Side-chain substitutions at the interface between a nanobody and a Bacillota toxin

The target is a toxin from Bacillota, or possibly one domain of it: MPTTEEIEKYLELVRLFIVEDKVDFIKGSDEKYTLGKLGISITDAFEMVKDLDVKNYYRGPSPDHRYPSQQVWEFGIPEIFEDEIPPHRDLYVKLTFRNTRGDLLMMSFHKARDLITYPYK

The starting binder is a nanobody (VHH): QVQLVESGGRLVQTGGSLRLSCAASGDLSKITLMGWFRQAPGKEREFVAAIVDFIGFTYYADSVAGRFTISRDNAKNTVALQMNSLKPEDTAIYYCAAGDIRRGVITNDYWGQGTQVTVSS

Co-folded model of the target and the binder:
């Protein structure tokens, strides 16, 4: 499990790539639904990710199951979906830096399907 | 303080290859990324390549992607830039750099003295 210092270094790199607009967003059905449900743009979603902190850390780094050389990091934002029941009220965010593209990919942005735990809250 | 010392710059012909090295010393505990910048005569210093060691991430300027490879030897605190398929427009002073990132901006920039790379026709 990464230290709080390692998580903060990771999040600072995330913020840099967002500021420099070196980002991409997976446009899956769950992600499109989430943007519509929250009434936000892709830019707004990245602004929420810029505000992530160590307290939002869920788990990772872990190998991406499709591209095992890439590491995924998982975060949660609590109580985003007030009309859902627990554990589905939290927003689940999955991020990876892609070596082949030189960018930050938001791989997941949707309601939690499983309980999100916050080791450093 | 961090001290950076580049080596390996020289004259090479178009299509040739060259390997630059950067030795880092001092307190590296705050450094999030290391990399290479270059400055051609009469131009602003420009980004070339960076490595973020703790997540195994590398990224490159578009002008060098596919031709240059950045790598790190953690045992010796060195960063290398392998430059292949060199072109006259790659002629520049190459600088090793190290920095930390806070709130989407680099806050502690350390620079080496530079090493001259000249690519002849």
């Amino acid at each position: 499990m990464p230290t709080t210092e390692e998580i903060e270094k990771y999040l600072e790199l995330v913020r840099l790539f967002i500021v420099e607009d070196k980002v991409d967003f997976i446009k899956g059905s769950d992600e499109k639904y989430t943007l519509g449900k929250l009434g936000i743009s892709i830019t707004d979603a990245f602004e929420m990710v810029k505000d992530l902190d160590v307290k939002n850390y869920y788990r990772g780094p872990s190998p991406d199951h499709r591209y095992p050389s890439q590491q995924v990091w998982e975060f949660g934002i609590p109580e985003i979906f007030e009309d859902e029941i627990p554990p589905h009220r939290d927003l689940y965010v999955k991020l990876t830096f892609r070596n082949t593209r030189g960018d930050l990919l938001m791989m997941s942005f949707h309601k939690a399907r499983d309980l999100i735990t916050y080791p450093y809250k | 303080q961090v001290q950076l010392v580049e080596s390996g710059g020289r004259l090479v012909q178009t299509g040739g290859s060259l390997r630059l090295s950067c030795a880092a010393s001092g307190d590296l505990s705050k450094i999030t990324l290391m990399g290479w910048f270059r400055q051609a005569p009469g131009k602003e210093r420009e980004f070339v390549a960076a490595i973020v060691d703790f997540i195994g991430f590398t990224y490159y300027a578009d002008s060098v992607a596919g031709r240059f490879t950045i790598s790190r030897d953690n045992a010796k605190n060195t960063v290398a830039l392998q430059m292949n398929s060199l072109k006259p427009e790659d002629t520049a002073i190459y600088y090793c750099a190290a920095g930390d990132i806070r709130r989407g901006v680099i806050t502690n920039d350390y620079w080496g003295q530079g090493t001259q790379v000249t690519v002849s026709s």

The site combines a helical stretch of the target, including K9, Y10, E12, L13, L16 and F17, with strand residues W73, F97, R98 and G102 and the loop residue N99. The nanobody's CDR2 spans both parts, while CDR3 lies against the helix. Numbering is sequential along each chain and follows no antibody scheme. All structures and outcomes here are computed predictions, not measurements. Each variant is built on, and compared with, the best design so far, called the incumbent.

Predicted binding with F54T+T58V+G104S worsens sharply. In the starting design, binder F54 rests against target K9 and Y10, T58 has a backbone hydrogen bond with target N99, and G104 only grazes the helix. The variant cannot be placed reliably. Loss of the aromatic ring is a plausible cause, although no substitution is isolated.

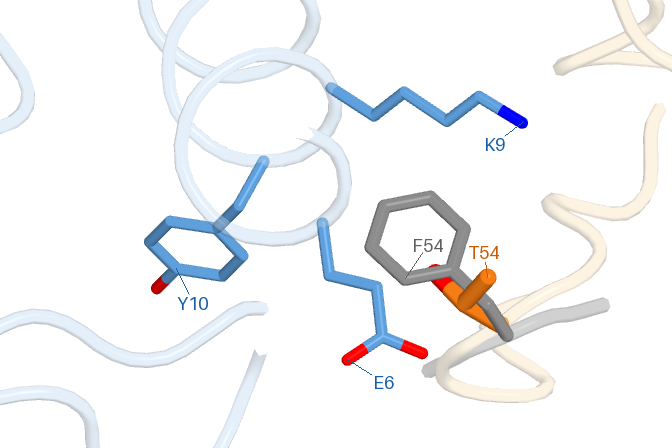
F54T is overlaid on the earlier pose near target E6, K9 and Y10, with the old side chain gray, the new one orange and target residues blue. Each close-up shows one of several predicted models, with close polar atoms joined by dashes; the text counts only contacts that most of the models share.

The binder with V52A+F57M+G104S is predicted to fall far short of the incumbent. Binder V52 originally meets target L13, while F57 sits among target F17, F97, N99 and G102. No dependable complex emerges, perhaps because flexible methionine replaces a flat ring suited to those aromatic neighbours.

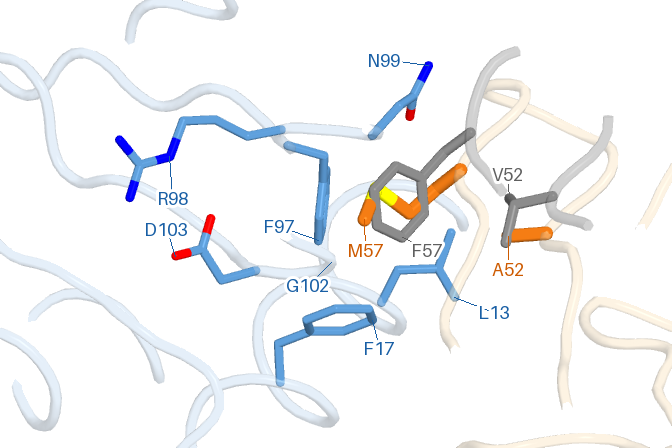
F57M and V52A are shown with target L13, F17, F97 and N99.

With S29V+F54L+F57V swapped in, the nanobody ends up a much weaker predicted binder. Binder S29 hardly reaches target K9, but the two phenylalanines cover a surface running from target K9 to F97. The variant has no settled binding mode despite its nonpolar replacements, suggesting that size and shape matter alongside hydrophobicity.

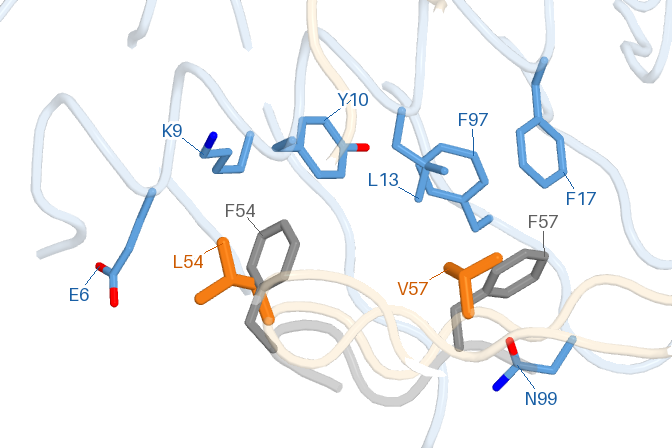
F57V and F54L are shown with target K9, Y10, F17 and F97.

According to the model, R103G likely enhances binding. The backbone hydrogen bond with target E12 persists, so the contacts do not explain the gain. Glycine may let CDR3 settle more easily while shedding a long side chain that this bond does not need. The substitution is carried forward.

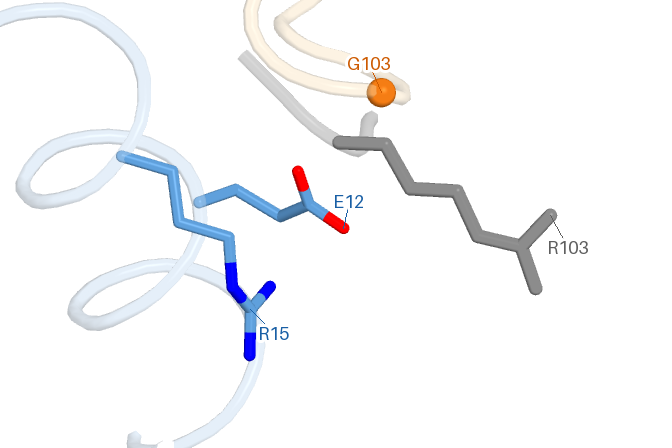
R103G is shown with target E12 and R15.

In the T58S+I101V+T107V variant, the computed interaction is strengthened. Binder S58 keeps the backbone bond with target N99, V101 retains target E12 and L16 but leaves L13, and position 107 has no lasting contact before or after. Binder I106 leaves target L16, while I31 gains a backbone bond with target K9 and T32 meets target L13. Smaller side chains may allow CDR1 to approach the helix. This variant becomes the incumbent.

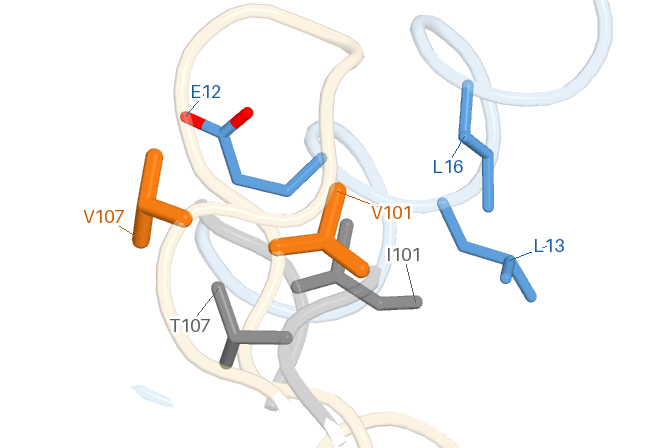
I101V and T107V are shown with target E12, L13 and L16.

Modelled binding with I55V+G56S+S58T deteriorates greatly. Shortening binder I55 preserves contact with target Y10 but loses F97, and binder I31 and T32 lose their new contacts. Both backbone bonds with target N99 survive, T58 adds another hydrogen bond to it, and binder Y59 reaches target K22. These additions apparently cannot offset the losses.

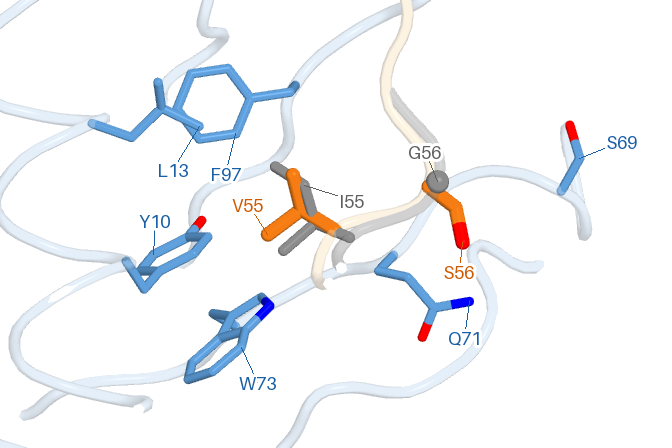
I55V and G56S are shown with target Y10, W73 and F97.

The binder with S29R+I55V+F57K is expected to underperform the incumbent by a wide margin. Beforehand, binder S29 has a backbone bond with target K9, and I55 and F57 both lie against target F97. Afterwards, no reliable pose is found. Placing charged lysine in an aromatic pocket is one likely penalty.

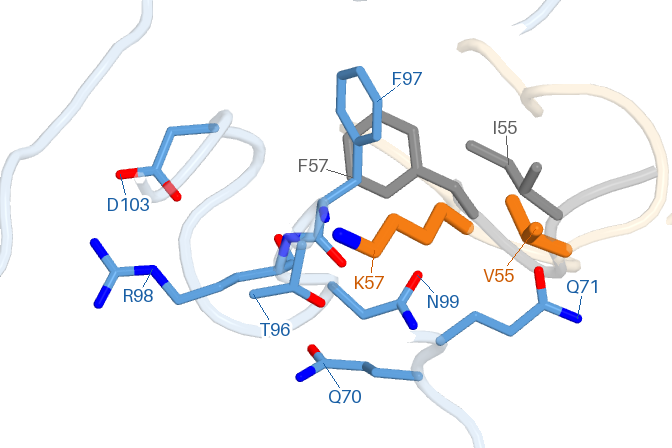
F57K and I55V are overlaid on the earlier pose near target F97, R98 and N99.

Introducing T32E+Y59V yields a far weaker binder in the prediction. Binder T32 and Y59 cover target L13 and F17 respectively in the incumbent, whereas the variant's placement is uncertain. Either a carboxylate beside leucine or the removal of an aromatic partner for phenylalanine could be responsible.

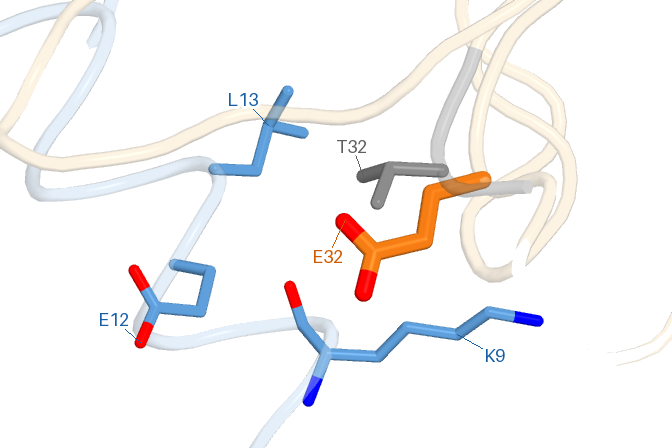
T32E is overlaid on the earlier pose near target K9, E12 and L13.

The model indicates that L33Y+G56Q+G104Q likely diminishes binding. Binder position 33 loses its marginal touch on the helix, while Q56 keeps the backbone bond with target N99. Position 104 trades a backbone bond with target E12 for contact with target R15 and V19. Binder I106 regains target L16, but I31 and T32 lose their contacts, so the added bulk may shift CDR1 away.

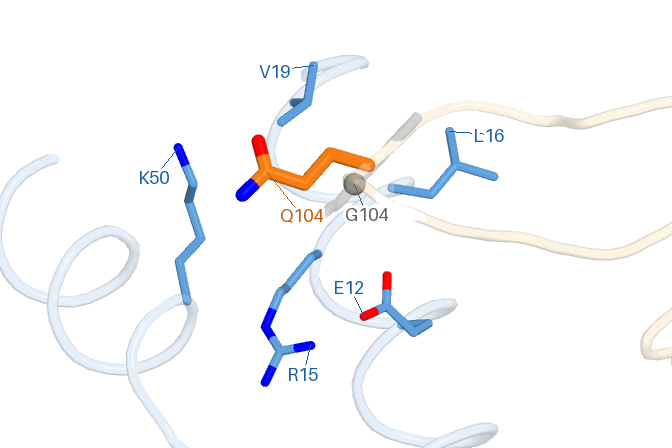
G104Q is shown with target E12, R15, L16 and V19.

In the T32N+V101T variant, the predicted interaction is greatly weakened. Binder position 32 moves from target L13 to K9, and position 101 keeps target E12 but loses L16, which binder I106 picks up. The CDR1 backbone bonds with target K9 also disappear. The more polar replacements probably suit the helix's leucines poorly.

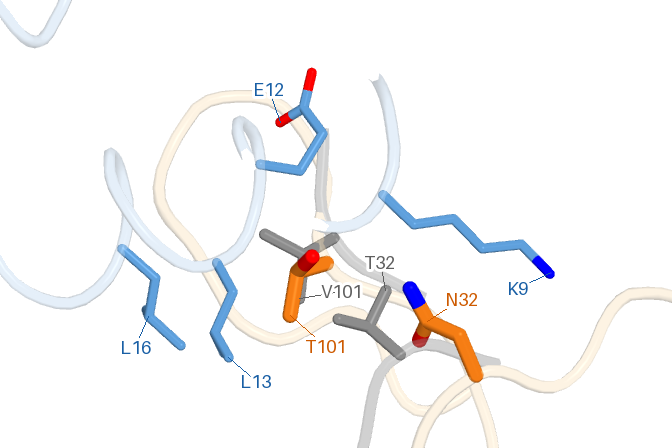
V101T and T32N are shown with target K9, E12, L13 and L16.

Computed binding with F54D+G103K worsens severely. The incumbent uses these positions to cover target K9 and Y10 and to bond with target E12, but the variant finds no convincing arrangement. Although the new charges might seem to complement target K9 and E12, any attraction appears insufficient to replace the ring's surface and glycine's flexibility.

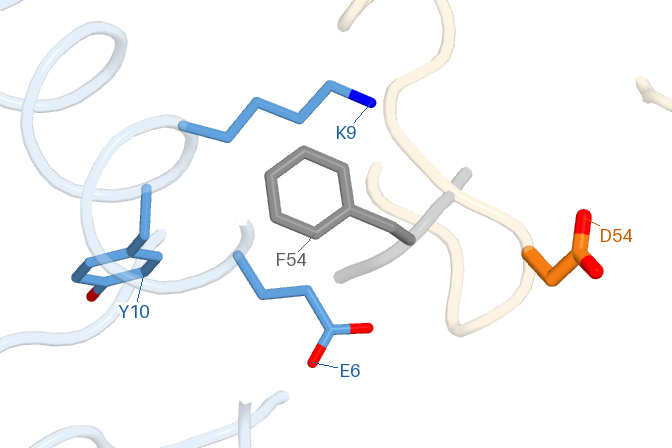
F54D is overlaid on the earlier pose near target E6, K9 and Y10.

The binder with V105K+I106V is predicted to outbind the incumbent. Position 105 skims target L16 before and after, and position 106, previously without steady contact, now does likewise. Binder I31 and G103 lose their backbone bonds with the helix, and T32 leaves target L13. The contacts do not account for the improvement. Both substitutions are retained.

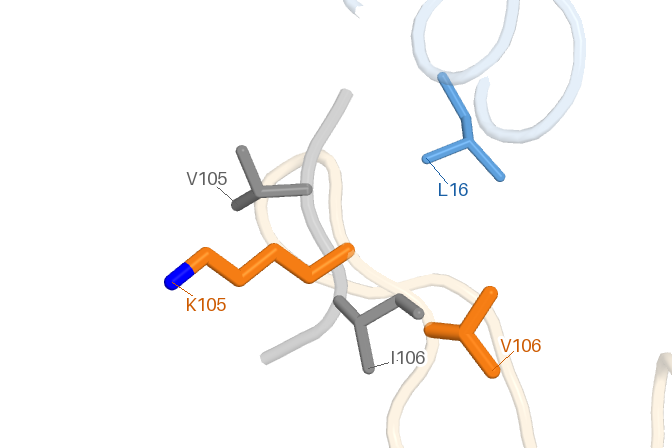
V105K and I106V are shown with target L16.

With I55Q+G56Q+S58H in place, the modelled nanobody is a weaker binder. Binder Q55 keeps target Y10 but exchanges F97 for W73, and the three new residues add hydrogen bonds with target W73, Q71 and N99 respectively. At target K9, binder T32 gains contact as S29 loses its bond. The new hydrogen bonds may not repay the cost of stripping water from polar groups and losing nonpolar packing.

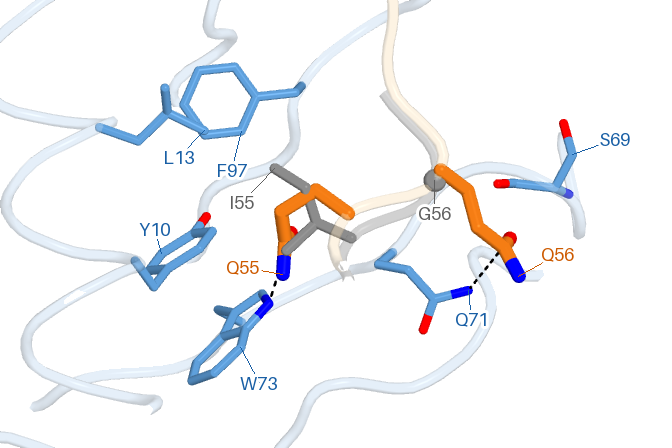
I55Q and G56Q are shown with target Y10, Q71, W73 and F97.

By the model's account, F57E likely reduces binding drastically. The original ring nestles among target F17, F97, R98, N99 and G102, while the glutamate variant cannot be positioned with confidence. This single substitution implicates binder F57 directly, and suggests that nearby target R98 does not make the pocket hospitable to an acid.

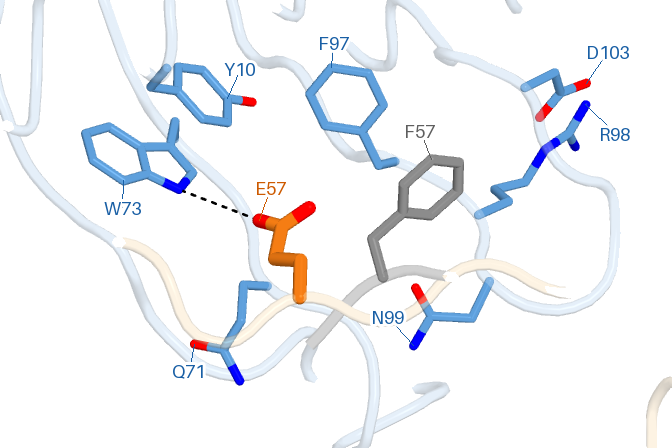
F57E is shown with target W73, F97, R98 and N99.

In the S29W+F54Y variant, the modelled interaction is much weaker. Binder position 29 loses its backbone bond with target K9 and gains no steady contact. Y54 still touches target K9 and hydrogen-bonds to its backbone but leaves target Y10, while binder I55 gains target L13. The hydroxyl may displace the ring, though the bulky tryptophan could equally be responsible.

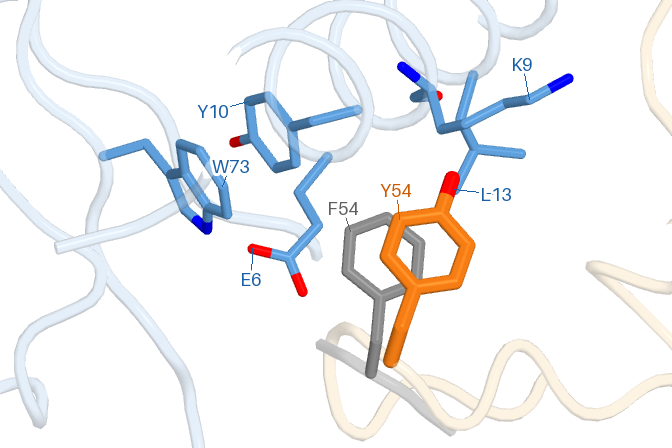
F54Y is shown with target K9, Y10 and L13.

Predicted binding with F57S falls steeply. The ring's contacts around target F17 and F97 give way to an unresolved pose. Because serine is small and uncharged, charge alone cannot explain the losses at this position, and removal of the large nonpolar ring is the likelier common cause.

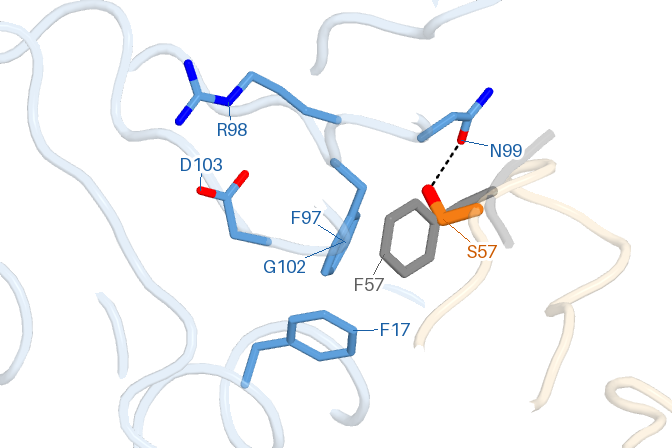
F57S is shown with target F17, F97, N99 and G102.

The binder with T32L+S58R+G104S is computed to underperform the incumbent. Position 32 still only brushes target K9, R58 keeps the backbone bond with target N99, and position 104 moves from grazing target E12 and L16 to resting on V19. The cost may arise elsewhere, since binder Y59 leaves target F17 to bond with target K22, and binder S29 loses its bond with target K9.

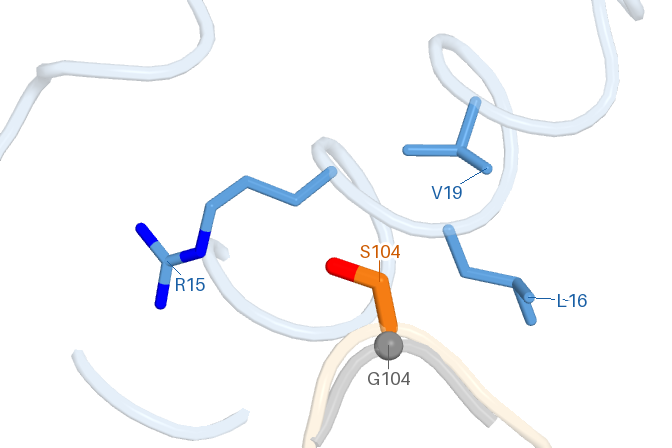
G104S is shown with target R15, L16 and V19.

Swapping in K30G+V52A+D109V produces a stronger predicted binder. Position 30 gives up a faint contact with target K9, and position 109 remains without a steady partner. Binder A52 largely withdraws from target L13, which binder L33 now covers. At target K9, binder I31 replaces S29 as the backbone partner and T32 gains contact. Alanine may make room for CDR1, although its contribution is not isolated, and it also appeared in the unfavourable variant containing F57M. All three substitutions are kept.

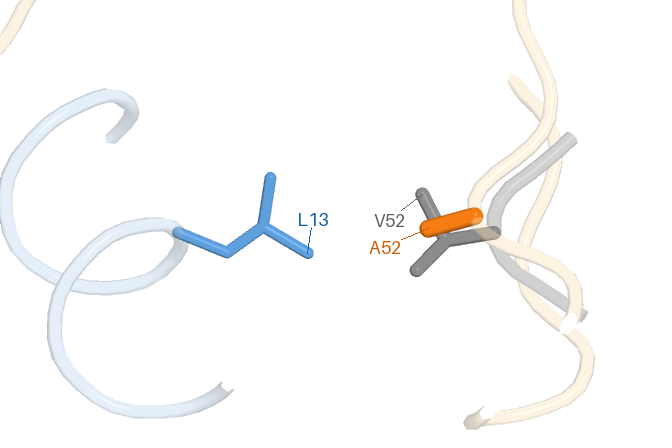
V52A is shown with target L13.

The best design overall carries K30G+V52A+T58S+I101V+R103G+V105K+I106V+T107V+D109V. Its interface is modelled with confidence, and it is predicted to bind far better than the starting nanobody.

Its sequence is: QVQLVESGGRLVQTGGSLRLSCAASGDLSGITLMGWFRQAPGKEREFVAAIADFIGFSYYADSVAGRFTISRDNAKNTVALQMNSLKPEDTAIYYCAAGDVRGGKVVNVYWGQGTQVTVSS

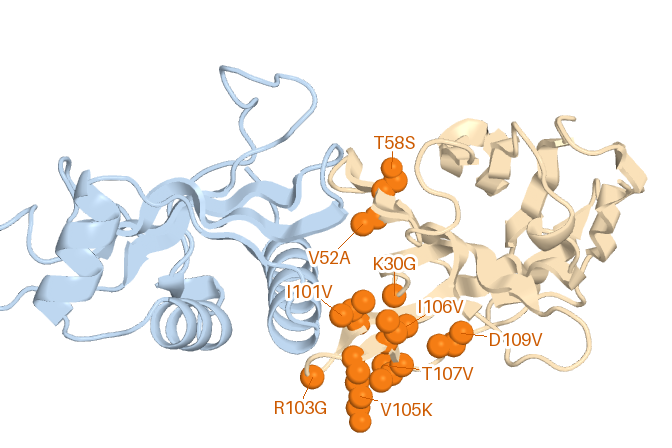
The final complex is shown with the target pale blue, the binder pale orange and side chains that differ from the start as orange spheres.

Against this target, the predictions favour a nonpolar, largely aromatic CDR2. The firmest evidence supports binder F57 against target F17 and F97. Combined substitutions also point to binder F54 on target K9 and Y10, binder I55 reaching target F97, and binder Y59 on target F17. Small residues at binder positions 56 and 58 suffice for backbone bonds with target N99.

Along the helix, the predictions favour binder residues 31 to 33 lying close to target K9 and L13, compact valines at 101 and 106 beside target L16, and glycine at 103 beside target E12. They disfavour replacing the CDR2 aromatics, putting polar groups against the helix's leucines, and trading nonpolar packing for extra hydrogen bonds or apparently complementary charges.